# Minibinder replacements against a mycobacterial HTH protein

The target is an HTH cro/C1-type domain-containing protein from Mycobacteriaceae.

Target sequence: MIGVVAVPDSTERRAARHSSRAEVAFKRELVASRENAGLSQRRLAELMGVDPAAVRRIERLDSDPNLSTLRQYLTHCWASMELRVISQTTPTTDCRR

Starting binder: SSEALKELVEFLEKFDDVSYFFEDGNLIISFPPSIDDELIEKVMSFFRKKRLEVELEVRRLSR

A model of the two together, with the target as the first chain:
């Protein structure tokens, strides 16, 4: 399991540039999944039915592809996408607010 | 409270293809390839409206 840290906070512009660390990690996971599957960007693009430029764009750190695109990408790489919903409190400390 | 979690779980249980479990107090939701992207977006929107942080993770499928 690869841990990803979401960093959306109120420290606006600096956070936008450095809060991308979680997004960078996720993008690295995408590339690693493709490489582990033995696929070039061009071959993955063929499997997805898109141009190779689309795969390159998906892997760029500054892009925000749709969920459908990410799922299609990962499906061909023998991986899946899961959501982690982060609780602010443990279940036992419930109800403080 | 556990009431918010109950509401979230009841929402998820409306969908046959969505599975979930808890890991270290966090809710993990798995979407099989057959699920529509609209459903995934609804789930993400639901949690974001509750002001919960949602992160995407890659999970390697066993082969």
């Amino acid at each position: 399991m690869i841990g990803v840290v979401a960093v959306p906070d109120s420290t606006e512009r600096r956070a936008a540039r450095h809060s991308s660390r979680a997004e960078v990690a996720f993008k690295r996971e995408l590339v690693a999944s493709r490489e582990n599957a033995g696929l070039s960007q061009r071959r993955l693009a063929e499997l997805m039915g898109v141009d190779p430029a689309a795969v390159r764009r998906i892997e760029r750190l500054d892009s925000d592809p749709n969920l459908s695109t990410l799922r299609q990408y990962l499906t061909h790489c023998w991986a899946s996408m899961e959501l982690r919903v982060i609780s602010q409190t443990t279940p036992t400390t419930d109800c403080r607010r | 409270s556990s009431e918010a979690l109950k509401e979230l779980v009841e929402f998820l249980e409306k969908f046959d293809d969505v599975s979930y479990f808890f890991e270290d107090g966090n809710l993990i939701i798995s979407f099989p390839p057959s699920i529509d992207d609209e459903l995934i977006e609804k789930v993400m929107s639901f949690f974001r409206k509750k002001r919960l942080e949602v992160e995407l993770e890659v999970r390697r499928l066993s082969r």

All structures and binding outcomes here are computed predictions; nothing has been measured in the lab.

## Step 1: E23D + L52N + R59K

In the starting binder, our baseline, Glu23 forms a salt bridge with target Arg84, and Leu52 rests on target Val85. Binder Arg59 pairs its backbone with target Ser80 and its charge with target Glu82.

These replacements on the target: probable impairment, and a large one. The model cannot place the variant reliably, so there are no new contacts to read. Both charges survive, but shorter side chains may reach less well, and Asn is a poor hydrophobic partner for valine.

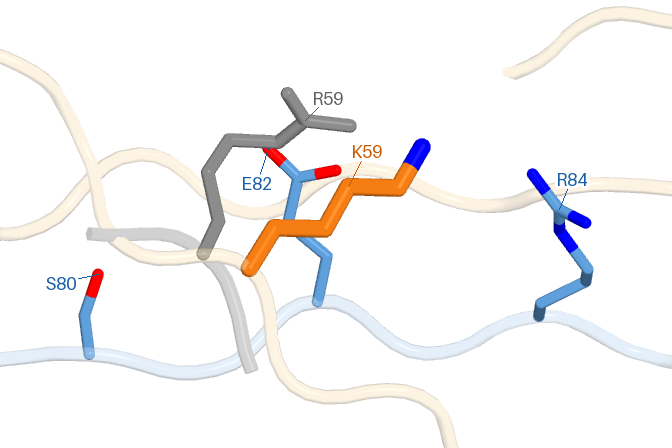
R59K near target Ser80, Glu82 and Arg84, with the old side chain gray, the new one orange and target residues blue. Dashes in these pictures mark polar contacts in a single prediction; the description keeps to bonds found in a majority of the models.

## Step 2: S1A + L27V + R51Y

Binder Leu27, in the second strand, meets target Val85 with both backbone and side chain. Binder Ser1 has no lasting contact, and Arg51 only grazes target Gln88.

This set yields a binder predicted to grip the target less firmly than the baseline. Its position is uncertain. Valine may cover target Val85 less well than leucine, though the other replacements could also be responsible.

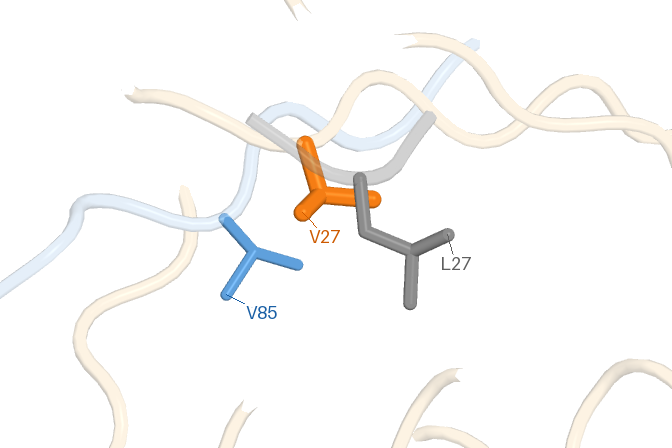
L27V beside target Val85.

## Step 3: E55S + V58N

Both positions lie in the binder's third strand. Glu55 pairs with the backbone of target Arg84 and leans on Ile86, while Val58 nestles against target Phe26, Glu29 and Leu74.

Note on this pair: it sharply weakens predicted affinity. No dependable complex emerges. Putting a polar amide against phenylalanine and leucine is a plausible cause, since it sheds water without gaining good hydrogen-bond partners.

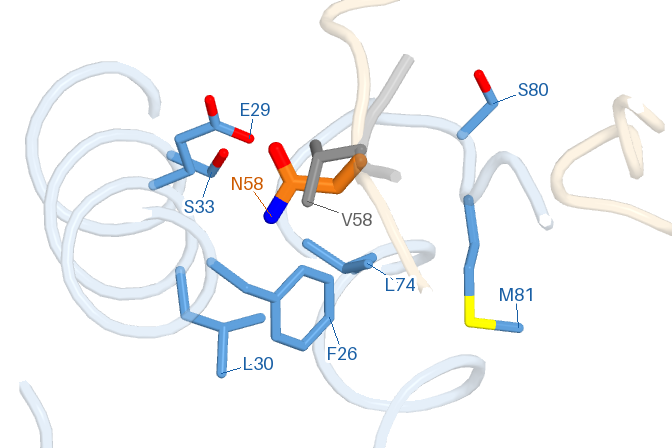
V58N among target Phe26, Glu29, Ser33 and Leu74.

## Step 4: I29F + E41K

Binder Ile29 shares backbone hydrogen bonding with target Leu83. Glu41, in the binder's second helix, brushes target Leu67.

All told, this variant is predicted to bind about as well as the baseline, which stays. Binder Phe29 keeps the backbone pairing and adds packing against target Leu83 and Val85, and binder Lys41 settles onto target Leu67. Binder Ser30 loses its hydrogen bond to target Glu82. Extra contact evidently need not bring a gain.

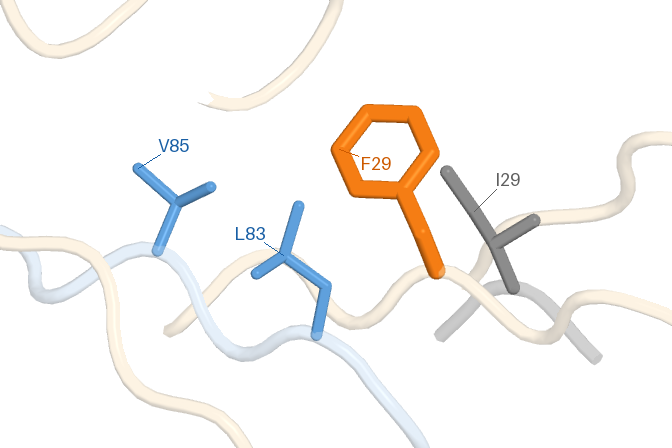
I29F next to target Leu83 and Val85.

## Step 5: N26Y + L27Q + V43Y

Binder Asn26 hydrogen-bonds to the backbone of target Ser87, Leu27 sits against target Val85, and Val43 skims target Leu83.

Checked in silico, the combination looks like a downgrade. The binding mode is unresolved. Glutamine puts a polar group where leucine offered a hydrophobic one, and either tyrosine might crowd its surroundings.

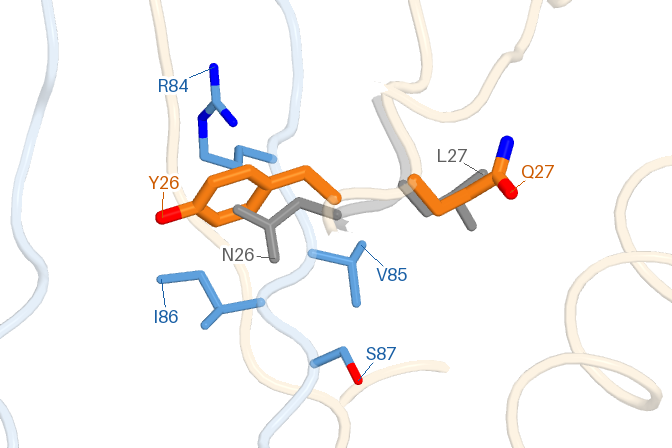
N26Y + L27Q, overlaid on the earlier design's pose, along target Arg84 to Ser87.

## Step 6: I29M + R60M + R63M

Binder Ile29 pairs with target Leu83. Near the binder's C-terminus, Arg60 lightly touches target Trp78 and Ala79, and Arg63 lies against that tryptophan.

The methionines on the target: probable impairment. The model settles on no trustworthy arrangement. Position 29 accepted phenylalanine, so I suspect the lost arginines, but nothing isolates them.

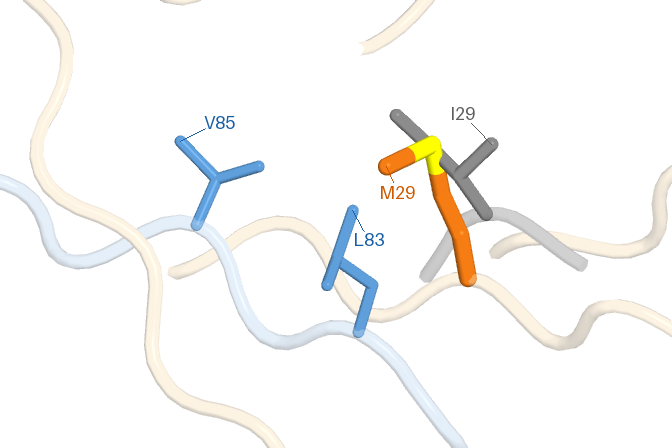
I29M near target Leu83 and Val85.

## Step 7: S1P + I28V + L56M

Binder Ile28 lies across target Glu82 and Arg84, and Leu56 contacts target Phe26, Met81 and Leu83. Binder Ser1 has no regular partner.

The result is a binder expected to grip just as firmly, so the baseline stands. Binder Val28 and Met56 keep their predecessors' partners, and Pro1 stays free. Elsewhere, binder Ser30 and Asp37 give up hydrogen bonding while Asn26 gains packing on target Arg84. Similar hydrophobic side chains seem interchangeable here.

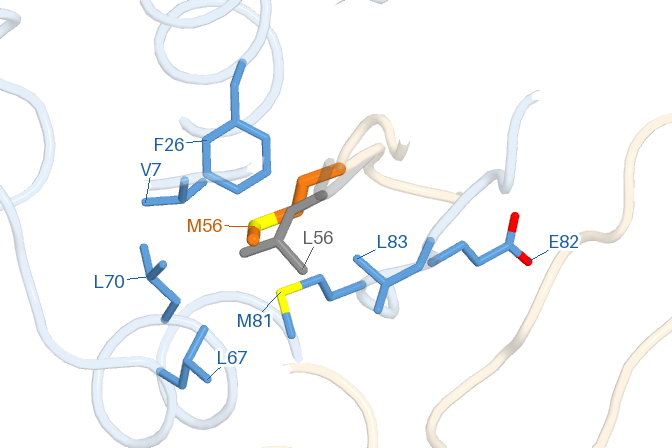
L56M facing target Phe26, Met81 and Leu83.

## Step 8: S1I + L27W + E55V

Binder Leu27 pairs with target Val85, Glu55 meets target Arg84 and Ile86, and Ser1 is unengaged.

Note on this set: predicted affinity stays about where it is, and so does the baseline. Binder Trp27 preserves the Val85 contacts, and Val55 keeps the old partners while also reaching target Ala22. Binder Pro32 and Ile40 lose contact with target Arg71. Position 27 apparently has room for a large hydrophobe, and 55 can do without a charge.

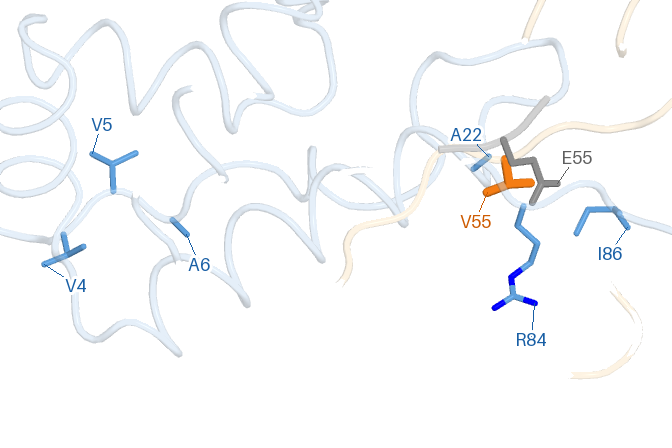
E55V near target Ala22, Arg84 and Ile86.

## Step 9: M44L + R59E + R60F

Binder Met44 reaches from its helix to target Leu83. Binder Arg59 forms a salt bridge with target Glu82, and Arg60 grazes target Trp78 and Ala79.

Overall, this variant is predicted to bind more weakly. It docks in no convincing way. Charge reversal is the obvious suspect, because binder Glu59 would repel the glutamate that arginine attracted.

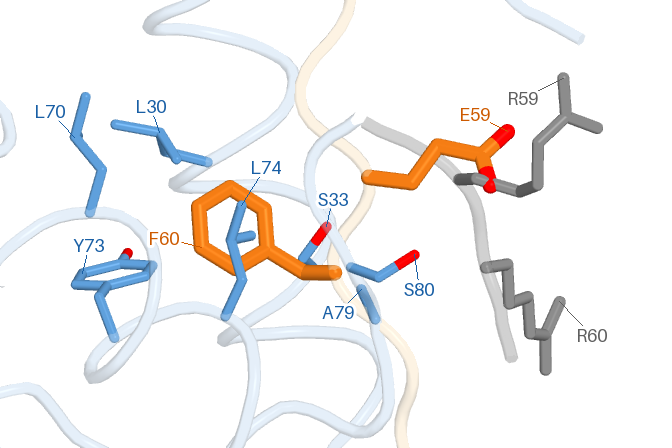
R59E + R60F, superposed on the earlier design's pose, near target Leu74, Ala79 and Ser80.

## Step 10: E23K + E53D

Binder Glu23, in the first strand, pairs with the charge of target Arg84. Glu53, in a binder loop, meets target Ile86 through backbone and side chain.

In silico, this looks like a downgrade. The predicted placement is too doubtful to interpret. Lysine would turn attraction to Arg84 into repulsion, and aspartate offers less hydrocarbon to lay against Ile86.

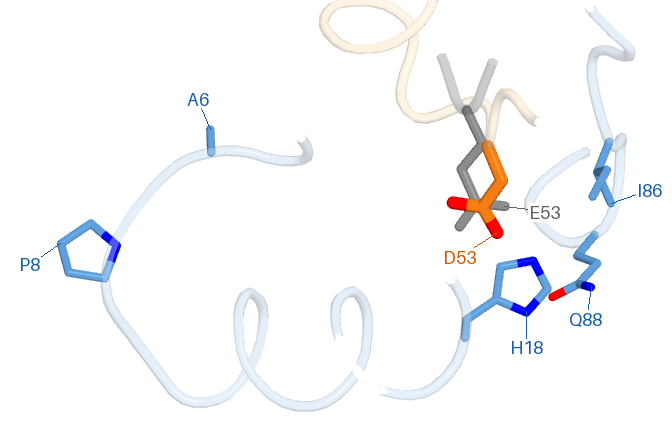
E53D near target Ile86 and Gln88.

## Step 11: I28V + E57G

Binder Ile28 spans target Glu82 and Arg84. Binder Glu57 forms a salt bridge with that arginine, but it also pairs with the backbone of Glu82, bringing like charges close.

This pair on the target: probable improvement, and it becomes the baseline. Binder Gly57 keeps the backbone pairing, while Val28 now touches only target Glu82. Binder Ile40 gains packing on target Met81, and Phe47 on target Leu83.

Binder positions 23 and 57 both lose their salt bridges, so relief of repulsion at 57 may outweigh them. I28V was part of a neutral set in step 7, which points toward E57G without proving it.

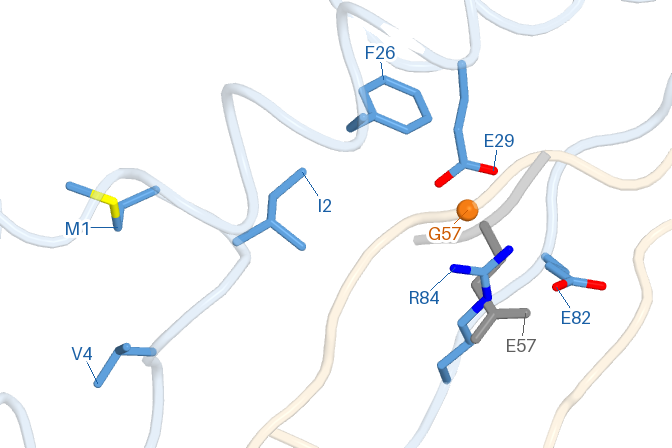
E57G near target Glu29, Glu82 and Arg84.

## Step 12: I40T + L52F + L56F

Binder Ile40 now contacts target Leu67, Arg71 and Met81. Binder Leu52 rests on target Val85, and Leu56 on target Phe26, Met81 and Leu83.

These replacements give a binder expected to hold on less firmly than the baseline. Binder Thr40 retains only target Leu67, while Phe52 adds target Gln88 and Phe56 adds target Leu67. The smaller, more polar threonine may cost more than the rings supply, or the rings may fit awkwardly.

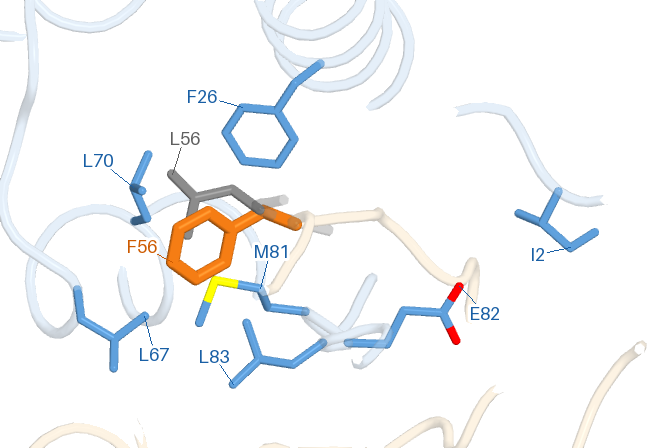
L56F among target Phe26, Leu67, Met81 and Leu83.

## Step 13: I35E + E55P

The backbone of binder Ile35, in a loop, hydrogen-bonds to target Arg71. Binder Glu55 touches target Ala22 and Ile86 and pairs with Arg84.

Note on this pair: it greatly weakens predicted affinity. Binder Glu35 makes no lasting contact, and binder Pro33 and Asp37 lose their polar links to target Arg71. Binder Pro55 retains backbone bonding to target Arg84 but leaves Ala22.

The loop may need a hydrophobe at 35 to hold its shape. Proline, lacking a backbone NH, could also strain the strand.

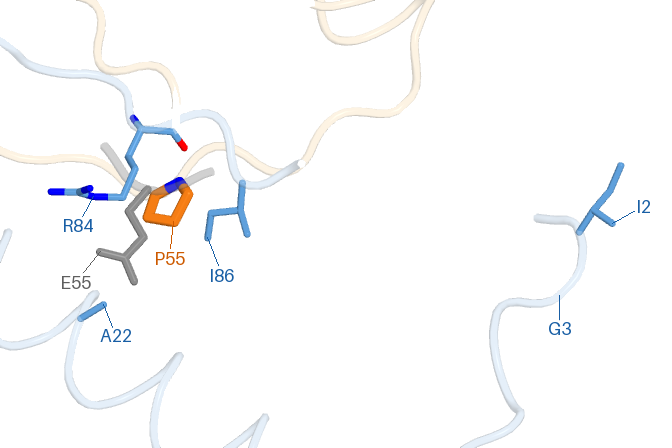
E55P near target Ala22, Arg84 and Ile86.

## Step 14: N26D + I35V + E55Q

Binder Asn26 touches target Ile86 and bonds to the backbone of Ser87. Binder Ile35 holds target Arg71 through its backbone, and Glu55 meets target Ala22, Arg84 and Ile86.

All told, this variant is predicted to bind more strongly and takes over as the baseline. Binder Asp26 keeps the old contacts and adds a salt bridge to target Arg84, and binder Glu23 regains its own. Binder Val35 and Gln55 keep the same partners. Better charge pairing around Arg84 is the likeliest explanation, though the replacements are not tested separately.

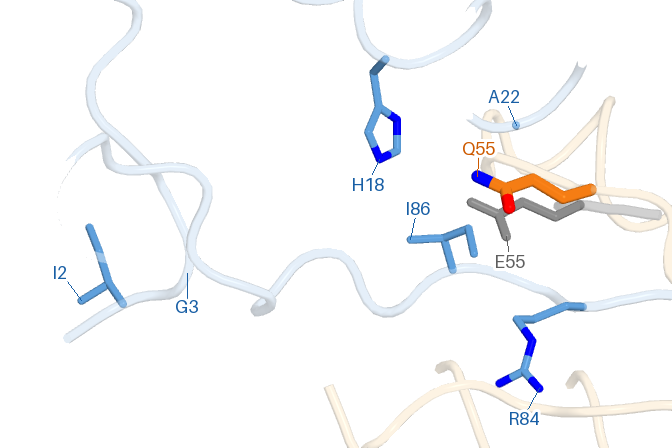
E55Q near target Ala22, Arg84 and Ile86.

## Step 15: D36S + E53P + V54T

Binder Asp36 skims target Arg71, Glu53 pairs with and leans on target Ile86, and Val54 contacts target Leu83.

Checked computationally, this looks like an upgrade, and the set carries forward. Binder Pro53 keeps both kinds of Ile86 contact, Thr54 touches target Val85 as well as Leu83, and Ser36 remains marginal. Binder Phe31 gains packing on target Glu82. These small shifts explain little, although proline might stiffen the loop leading into the third strand.

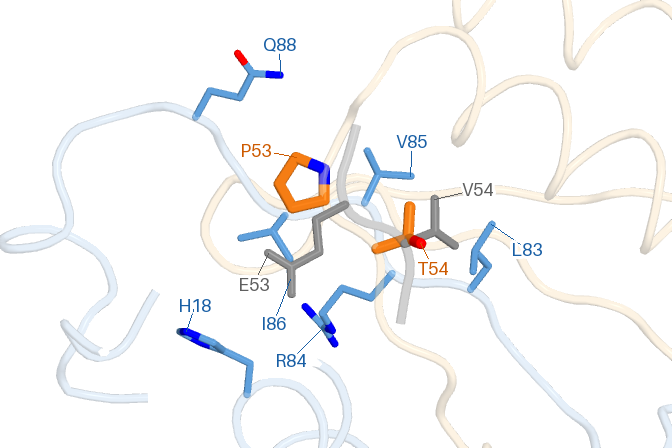
E53P + V54T along target Leu83 to Ile86.

## Step 16: D26H + V28E

Binder Asp26 engages target Arg84, Ile86 and Ser87, while Val28 lies across target Glu82 and Arg84.

This pair on the target: probable impairment. Binder His26 merely brushes target Val85, Glu28 brings a like charge near target Glu82, and binder Glu23 loses its salt bridge. The likely problem is lost attraction to Arg84 combined with fresh repulsion from Glu82.

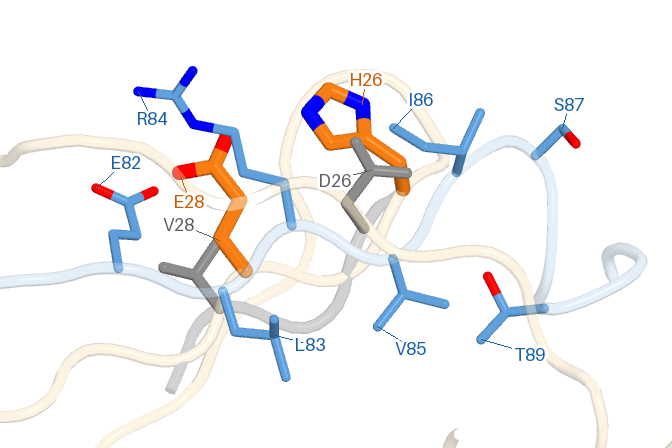
D26H + V28E beside target Glu82, Arg84, Val85 and Ser87.

## Step 17: V58L + R59M + L61M

Binder Val58 sits against target Phe26, Glu29 and Leu74, and Arg59 bridges to target Glu82. Binder Leu61 covers target Trp78, Ala79 and Ser80.

This set yields a binder predicted to grip far less firmly than the baseline. Binder Leu58 additionally reaches target Leu30 and Met81, but Met59 keeps only its backbone pairing and Met61 leaves target Ser80. The missing salt bridge may matter, and leucine may overfill its site. Since lysine at 59 also appeared in a poor variant, charge alone may not suffice.

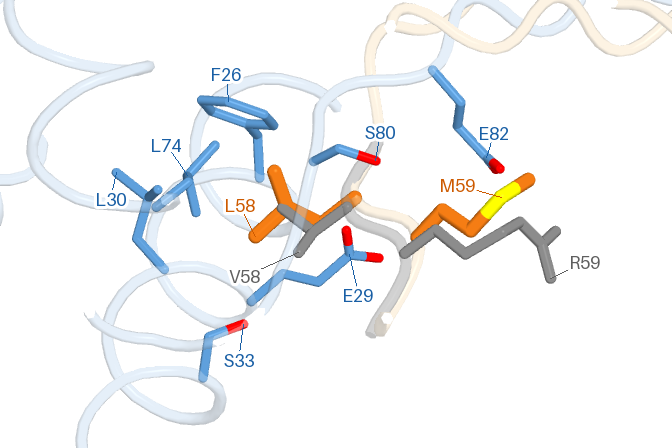
V58L + R59M near target Phe26, Leu30, Leu74 and Glu82.

## Step 18: V28N + V58N

Binder Val28 contacts target Glu82 and Arg84, and Val58 contacts target Phe26, Glu29 and Leu74.

Note on the asparagines: they severely reduce predicted affinity. Binder Asn28 loses target Glu82. Binder Asn58 gains a hydrogen bond to target Ser33 but loses target Phe26, apparently a poor trade. V58N also featured in the large drop at step 3, strengthening the case against it, though it never appears alone.

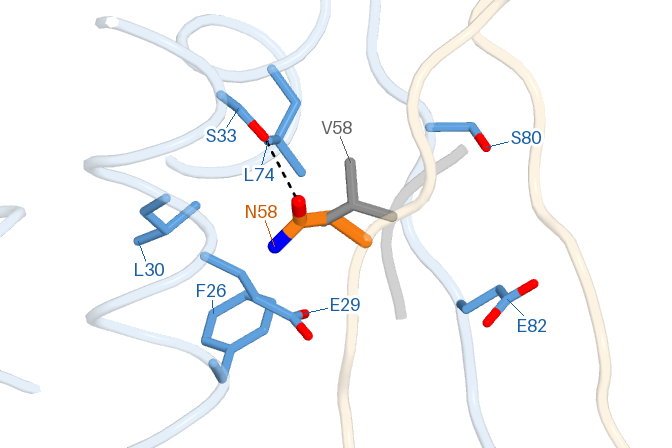
V58N near target Phe26, Glu29, Ser33 and Leu74.

## Step 19: E23D + I29L + G57H

Binder Glu23 bridges to target Arg84, Ile29 pairs with and packs against target Leu83, and Gly57 pairs with the backbone of target Glu82.

On balance, this variant is predicted to bind no differently, so the baseline stays. Binder Asp23 keeps the salt bridge, making it a less likely culprit in step 1, and Leu29 keeps its contacts. Binder His57 adds a hydrogen bond to target Glu29 and touches Arg84, while binder Phe31 and Leu56 lose some packing. This suggests that what matters at 57 is dropping the acid, with glycine itself optional.

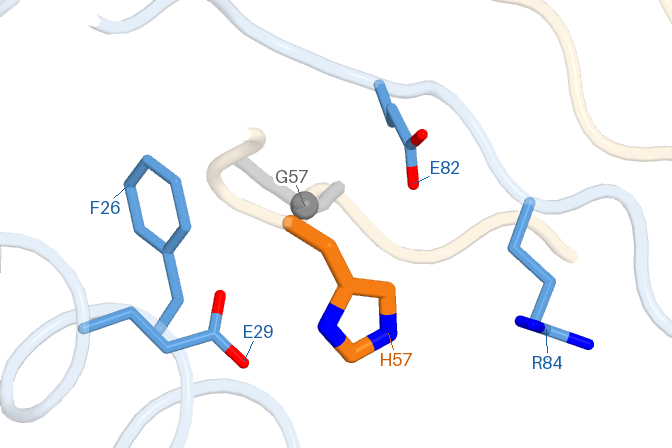
G57H near target Glu29, Glu82 and Arg84.

## The final design and what the target wants

The best design comes from step 15 and carries N26D + I28V + I35V + D36S + E53P + V54T + E55Q + E57G. It is predicted to bind far better than the start, with a confidently modelled interface.

Final binder: SSEALKELVEFLEKFDDVSYFFEDGDLVISFPPSVSDELIEKVMSFFRKKRLPTQLGVRRLSR

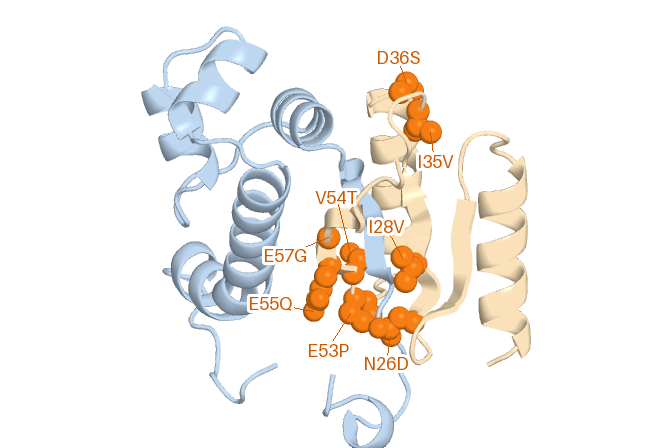
The whole final complex, with the target pale blue, the binder pale orange and side chains that differ from the start as orange spheres.

The predictions favor backbone pairing along target Trp78 to Ile86, supplied by binder positions 27, 29, 31, 53, 55, 57, 59 and 61. Hydrophobic side chains support it: binder Leu27, Ile29, Met44, Phe47 and Leu52 cover target Leu83 and Val85, while binder Leu56 and Val58 meet target Phe26. Binder positions 27 and 29 seem to accept aromatics, whereas every set that replaces Val58 fares much worse.

For charge, the models favor acids at binder 23 and 26 facing target Arg84, and arginine at 59 facing target Glu82. They prefer a small hydrophobe at binder 28 and no acid at 57. Target Arg71 is best served by an intact binder loop from 32 to 35, with valine or isoleucine at 35, followed by Asp37 and Ile40.

The replacements to avoid, judging from combined changes, are polar side chains at binder 27, 40 and 58, acids at 28, 35 and 59, and lysine at 23. Proline looks acceptable at 53 but risky at 55, and added contacts alone do not reliably improve predicted binding.